The surface this binder covers on its target, RNA polymerase subunit sigma-70 from Actinomycetes, is mostly helical, with hydrophobic patches bordered by charged side chains. The binder is a 73-residue minibinder that lays its first helix against the target's N-terminal region, while its fourth reaches across to the C-terminal region.

Target sequence: MGHGTASTATATSSLDQGSLVARAQDGDLAAFDELVQRYSSRLYRYAYSMLGNRQDAEDALQDTLVRVWRFLPELTSVDAFGAWTYRALTRQCFTLLARRRAQRTEAYAADSLAVLADGQRPGPGPTEEDPADHVVSRQRLEELTRLVHLLPPEQRACWLLREVQGHSYGQIAAVLGVPESTVRGRLARARERLAEGMTSWR

Starting binder: MISSKELREQLRKKIRKEPKQEFFEFFIKRLEKEVGPEIAEKAKKFMEKHWDDLDIDDLYQLFLYFLLSSALR

Here is the predicted structure of the unmutated complex.
């Protein structure tokens, strides 16, 4: 295709997001590549936080971005690209988590142990004088991460989008396709469950 | 026109493991906004002191610890 000349004349890295989305809708792969560059780190961090496994997070993000490329021409508002993409990734994460639940007799326990084992090393004890010397061993930190992964997926997504990704309640509602009142309820339940787990964890 | 298989392979190369430094910078910025500069500075100093012994999973676990600890205030 001979149309890459226009992208060269107007550097894709200088275009606003709406212009990139519109170009990508028309098949401009360079514009889509720039959108991926802008979003992939944030999306990966979210997927990793949801799934707790590097390979699954990479796979979920990869599958999501292939679908986003395929269906991007159907997006009716270019301003919705961010929420639409996060929604697609969240759905992919939910699919993987549901698959783990269906296989959970052995596989979920193995996945949780594999994640813990990958990060399992004897950490320095809490004997150091720095501000983090109240932080317990690596094993205890891994138990804390497990508390987040014990949250029901819908509550986990709300909590992560709010607390890790910094989305507003309105942005989370748009990502998840639910009213803001549902977002607030899920966040309250997530915070309560995490607070209960932190009390027992100690 | 790029096939789904070709795009998947190009995306695999772009979806590299996020560098430890990028995670660190993101997590400290989030902590400063969510839990205040005092807690964020404690986390920052600890991670810097132990940098060579921490991998990306360790940074994520410490980030969660500081967020959850502040939620129990």
């Amino acid at each position: 295709m001979g149309h890459g000349t226009a992208s060269t004349a107007t550097a894709t890295s200088s275009l606003d997001q709406g212009s990139l989305v519109a170009r990508a809708q028309d098949g401009d792969l360079a514009a889509f590549d720039e959108l991926v560059q802008r979003y992939s780190s944030r999306l990966y961090r979210y997927a990793y936080s949801m799934l707790g496994n590097r390979q699954d997070a990479e796979d979920a993000l990869q599958d999501t971005l292939v679908r986003v490329w395929r269906f991007l021409p159907e997006l009716t508002s270019v301003d919705a690209f961010g929420a639409w993409t996060y929604r697609a990734l969240t759905r992919q994460c939910f699919t993987l988590l549901a698959r783990r639940r269906a296989q959970r007799t052995e596989a979920y326990a193995a996945d949780s142990l594999a994640v813990l084992a990958d990060g399992q090393r004897p950490g320095p004890g809490p004997t150091e004088e720095d501000p983090a010397d109240h932080v317990v061993s690596r094993q205890r930190l891994e138990e804390l991460t497990r508390l987040v992964h014990l949250l029901p997926p819908e509550q986990r997504a709300c909590w992560l989008l709010r607390e890790v990704q910094g989305h507003s309640y309105g942005q989370i509602a748009a990502v998840l396709g639910v009213p803001e009142s549902t977002v607030r309820g899920r966040l309250a339940r997530a915070r309560e469950r995490l607070a209960e787990g932190m009390t027992s964890w100690r | 026109m790029i096939s789904s298989k070709e795009l998947r392979e190009q995306l695999r190369k772009k979806i590299r493991k996020e560098p430890k430094q990028e995670f660190f910078e993101f997590f400290i910025k989030r902590l400063e906004k969510e839990v205040g500069p005092e807690i964020a500075e404690k986390a920052k100093k600890f991670m810097e002191k132990h940098w060579d012994d921490l991998d990306i999973d360790d940074l994520y676990q410490l980030f969660l610890y500081f967020l959850l600890s502040s939620a129990l205030r």

Every structure here, and every gain, loss or lack of change, is estimated by computation rather than measured. Each round alters the baseline, the best binder so far.

Round 1 changes Phe27 to Ser in the second helix, where the ring has no lasting contact with the target. By the model, binding is about as likely as before. Serine makes no lasting contact either, and the baseline stays.

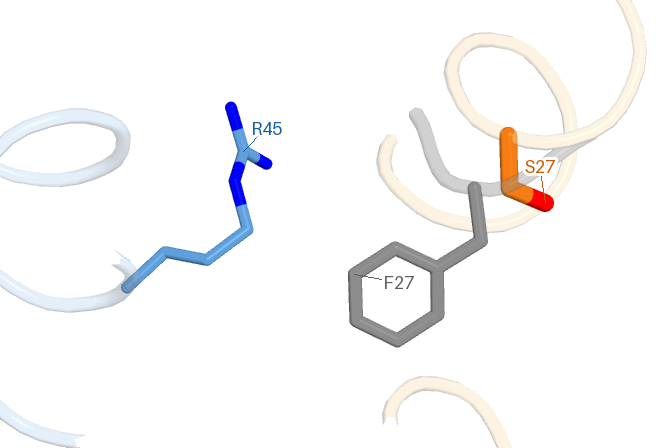
Phe27 to Ser near target Arg45, with the old side chain gray, the new one orange and target residues blue. The close-ups each come from a single predicted structure, whose polar contacts are dashed; a bond that most other predictions lack is treated as absent in the text.

Round 2 changes Leu62 to Gln in the fourth helix, where leucine rests against target Leu141. The modelled chance of binding holds level, so leucine stays. Glutamine still meets Leu141 and hydrogen-bonds to the backbone of target Val136, which may offset the cost of placing a polar group there.

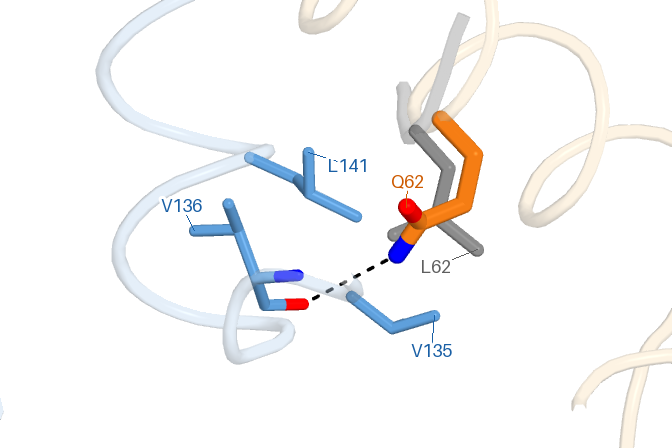
Leu62 to Gln, with target Val135, Val136 and Leu141.

Round 3 changes Gln10 to Arg in the first helix, where glutamine only grazes target Leu29. The model finds this design more likely to bind, and it becomes the baseline. Arginine lies against Leu29 and forms a salt bridge with target Asp33. Its long stem and charged tip suit this mixed surface, although that alone need not explain the gain.

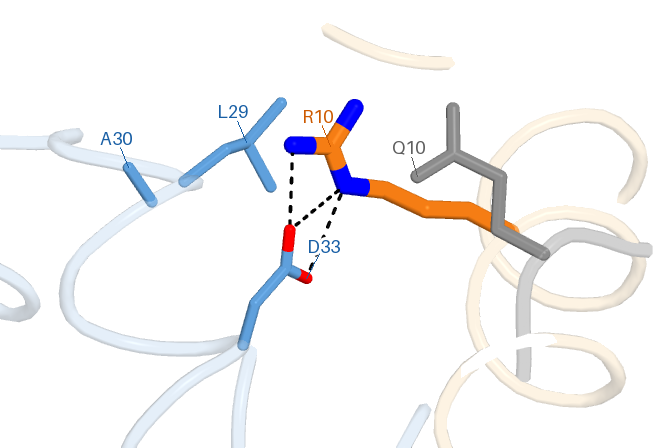
Gln10 to Arg, with target Leu29, Ala30 and Asp33.

Round 4 changes Tyr60 to Phe in the fourth helix, where tyrosine sits against target Tyr44, Arg45 and Tyr48. Binding becomes less likely, by the model. The ring now meets target Tyr48 and Ser49, and the hydrogen bond from binder Gln61 to Tyr48 disappears. The hydroxyl may help position the ring and its polar neighbors.

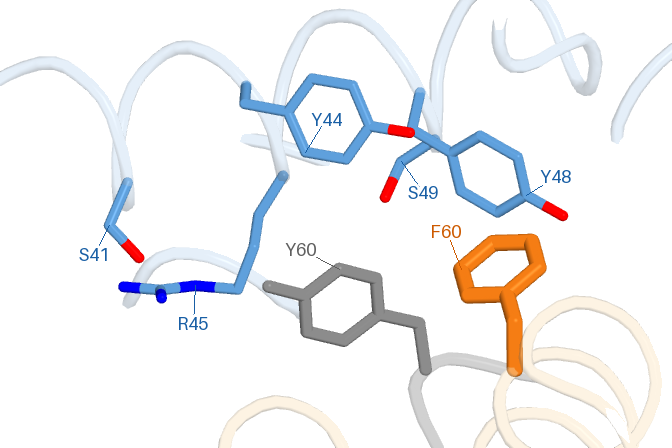
Tyr60 to Phe, with target Tyr44, Arg45, Tyr48 and Ser49.

Round 5 changes Phe66 to Asn, replacing a fourth-helix ring that covers target Val136. The result is far less likely to bind in the model. Asparagine merely brushes target Val135, and binder Tyr60 loses target Tyr48. A small polar side chain probably cannot supply the hydrophobic bulk that seats this helix.

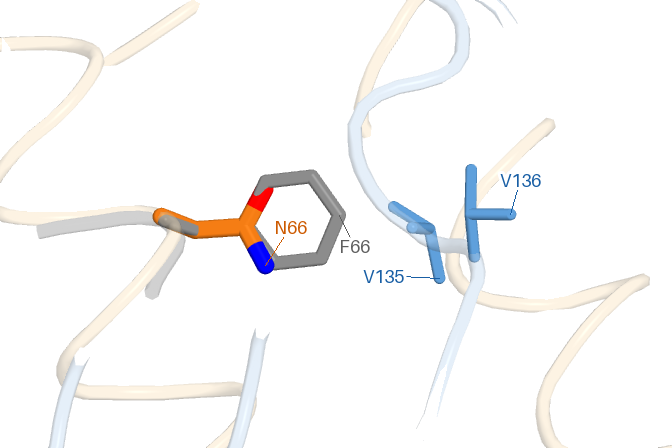
Phe66 to Asn, with target Val135 and Val136.

Round 6 changes Leu62 to Trp; in this baseline, leucine touches target Val136 and Leu141. The predicted likelihood of binding falls. Tryptophan keeps these partners and adds target Ser137, but binder Tyr60 parts from target Tyr44 and Tyr48. The large ring may fit only by shifting the helix.

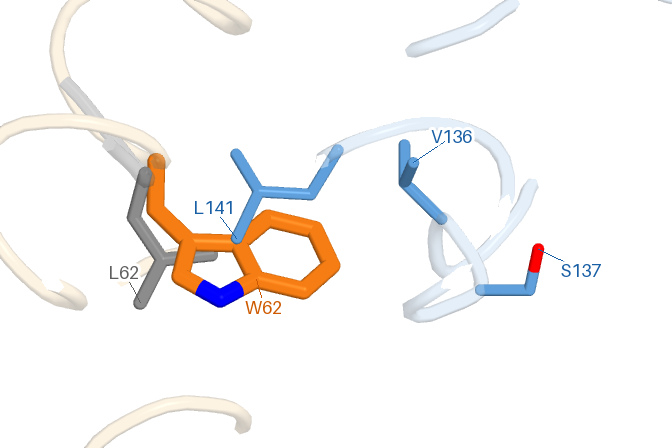
Leu62 to Trp, with target Val136, Ser137 and Leu141.

Round 7 changes Arg10 to Ala, removing the side chain that reaches target Leu29 and Asp33. The model judges binding about equally likely, and arginine stays. Alanine has no persistent contact, so the salt bridge looks dispensable. New packing elsewhere, such as binder Leu7 against target Phe32, may compensate.

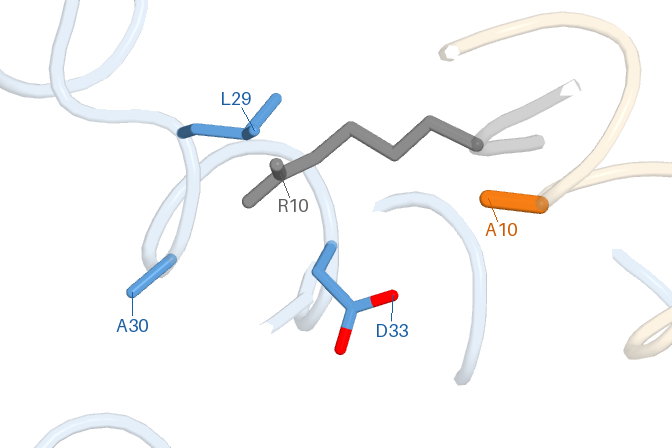
Arg10 to Ala, with target Leu29, Ala30 and Asp33.

Round 8 changes Leu7 to Phe in the first helix, where leucine nestles against target Val66 and Trp69. The computed prospect of binding is essentially unchanged, and leucine is kept. The ring additionally reaches target Leu29 and Phe32, but leucine apparently covers enough of this hydrophobic patch already.

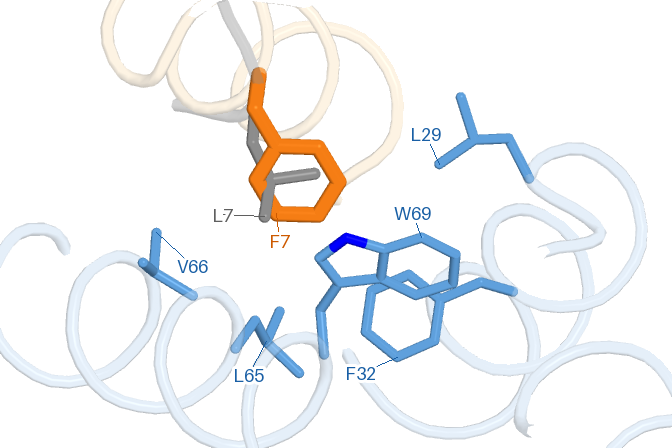
Leu7 to Phe, with target Leu29, Phe32, Val66 and Trp69.

Round 9 changes Tyr60 to Asp, at the site facing target Tyr44, Arg45 and Tyr48. By the model, this design is far less likely to bind. Aspartate retains only Arg45, and binder Gln61 again loses its hydrogen bond to Tyr48. A negative charge near arginine seems a poor replacement for broad aromatic packing.

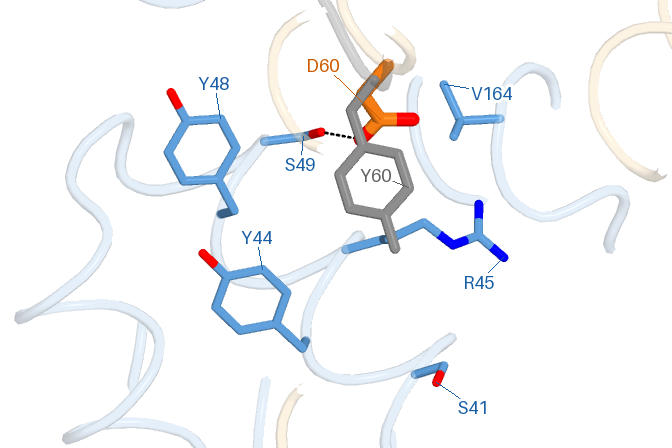
Tyr60 to Asp, with target Tyr44, Arg45 and Tyr48.

Round 10 changes Glu18 to Tyr in the loop after the first helix. Glutamate forms a salt bridge with target Arg45, and meets target Ser41 through packing and a backbone hydrogen bond. The substitution makes binding less likely in the model. Tyrosine keeps only the packing, so the lost polar interactions probably matter.

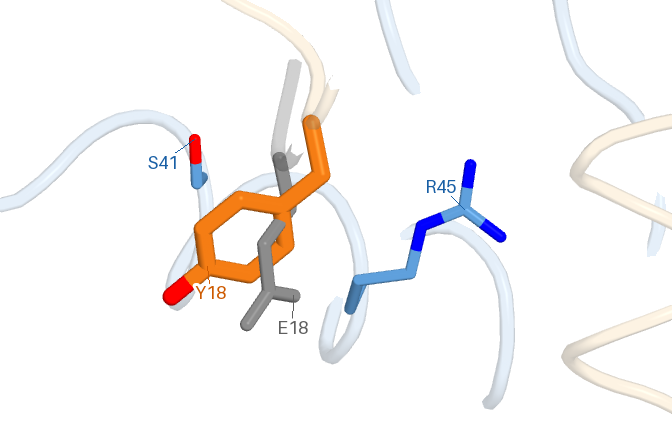
Glu18 to Tyr, with target Ser41 and Arg45.

Round 11 changes Arg10 to Lys, exchanging one positive residue for another against target Leu29 and Asp33. The design is probably less likely to bind, by the model. Lysine preserves both the packing and the salt bridge, so the contacts do not explain the result.

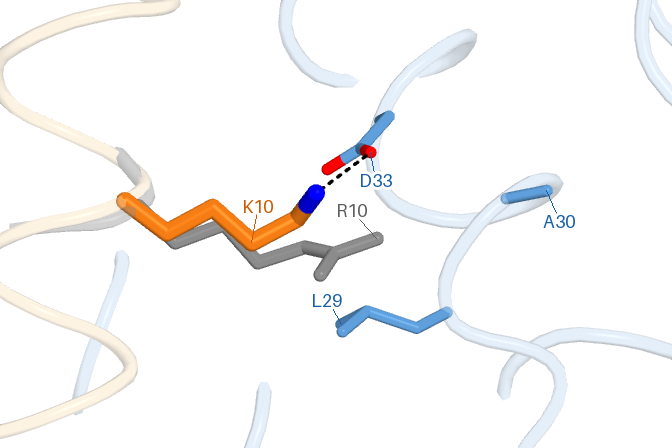
Arg10 to Lys, with target Leu29, Ala30 and Asp33.

Round 12 changes Leu62 to Ile, reshaping the side chain that meets target Val136 and Leu141. The model makes binding less likely. Isoleucine hardly reaches Leu141, and binder Asp57 and Tyr60 lose target Tyr44. Since glutamine is tolerated and tryptophan is not, shape seems to count for more here than hydrophobicity.

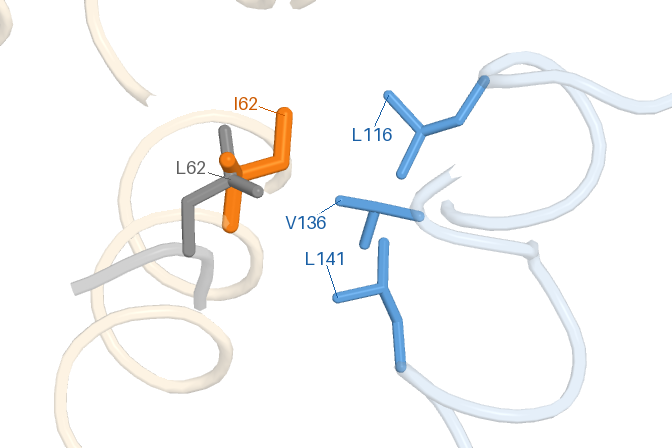
Leu62 to Ile, with target Leu116, Val136 and Leu141.

Round 13 combines Arg30 to Tyr, Asp53 to Asn, Tyr60 to Leu and Tyr65 to His. In the second helix, Arg30 forms a salt bridge with target Glu163; in the third, the Asp53 backbone hydrogen-bonds to target Arg138. In the fourth, Tyr60 meets target Tyr44, Arg45 and Tyr48, while Tyr65 lies among target Val136, Leu141, Leu144 and Trp201. Binding is predicted to be far less likely.

The new Tyr30 and Asn53 make no lasting contact, Leu60 meets target Ser49 instead, and His65 only skims target Leu144 and Trp201. Lost aromatic packing and charge pairing are plausible causes, but no single substitution can be blamed.

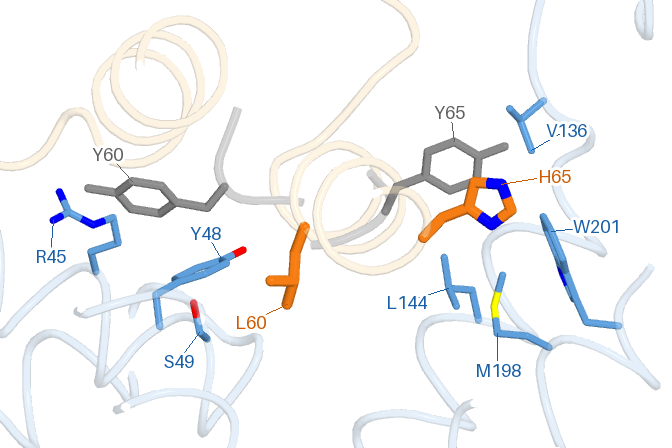
Tyr65 to His and Tyr60 to Leu, with target Arg45, Tyr48, Ser49, Val136, Leu144 and Trp201.

Round 14 changes Glu34 to Lys in the second helix, where glutamate lies close to target Glu163. This design is more likely to bind, by the model, and Lys34 joins Arg10 in the baseline. Lysine forms a salt bridge with Glu163, and turning repulsion into attraction is the likely reason for the gain.

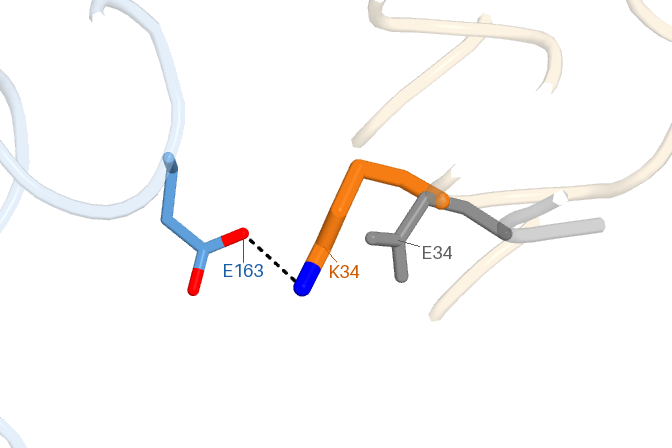
Glu34 to Lys, with target Glu163.

Round 15 changes Asp57 to Glu in the fourth helix. Aspartate touches and hydrogen-bonds to target Tyr48, and pairs with the charge of target Arg54. The model sees binding as neither more nor less likely, so the baseline stands. Glutamate keeps only the packing against Tyr48, suggesting that those polar links contribute little here.

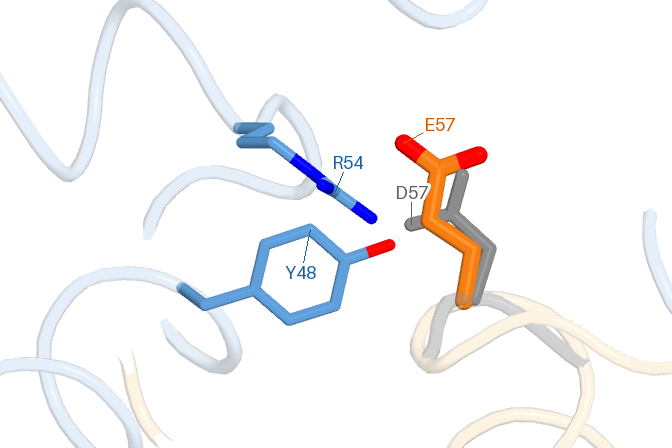
Asp57 to Glu, with target Tyr48 and Arg54.

Round 16 combines Glu9 to Lys, Phe26 to Gln, Asp57 to Glu and Leu72 to Tyr. First-helix Glu9 grazes target Gln62, and second-helix Phe26 rests on target Arg45, Val164 and Gln165. Asp57 engages target Tyr48 and Arg54, while Leu72, in the binder's tail, touches target Ala195 and Met198. Binding becomes more likely in the model, and all four substitutions are kept.

Lys9 has no lasting contact, and Gln26 scarcely reaches target Arg45. Glu57 now hydrogen-bonds to target Tyr44 and holds the salt bridge to target Arg54. Tyr72 hydrogen-bonds to target Trp159 and lies against it and target Arg191 and Leu194. That ring is a plausible contributor, but only Glu57 has been tried alone, with no clear effect, so the credit belongs to the set.

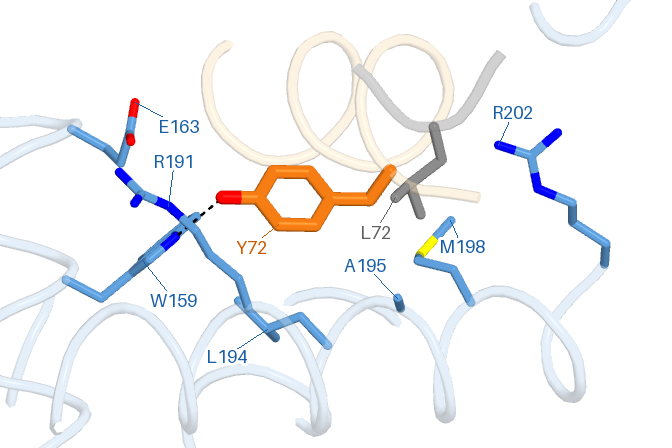
Leu72 to Tyr, with target Trp159, Arg191, Leu194, Ala195 and Met198.

The best design is that of round 16, carrying Lys9, Arg10, Gln26, Lys34, Glu57 and Tyr72. By the model, it is far more likely to bind than the start, and its interface is predicted with confidence.

Final binder: MISSKELRKRLRKKIRKEPKQEFFEQFIKRLEKKVGPEIAEKAKKFMEKHWDDLDIEDLYQLFLYFLLSSAYR

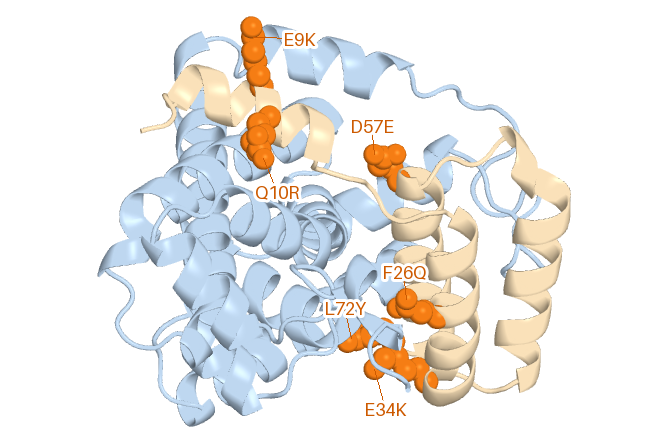
The final complex, with the target pale blue, the binder pale orange and side chains that differ from the start as orange spheres.

The predictions favor a binder anchored by its fourth helix. They prefer tyrosine at 60, against target Tyr44, Arg45 and Tyr48, and phenylalanine over asparagine at 66. Position 62 suits a medium side chain without a branch next to the backbone, such as leucine or glutamine. Binder Tyr65 and Tyr72 fit the hydrophobic surface around target Trp201 and Trp159, though the evidence for both comes from combined substitutions. On the first helix, leucine or phenylalanine serves at 7, and arginine or alanine at 10.

Around this packing, the predictions favor complementary charges: glutamate at 18 facing target Arg45, and lysine at 34 facing target Glu163. They argue against an acid at 34, stripping the ring from 60 or 66, removing the hydroxyl at 60, and placing tryptophan or isoleucine at 62.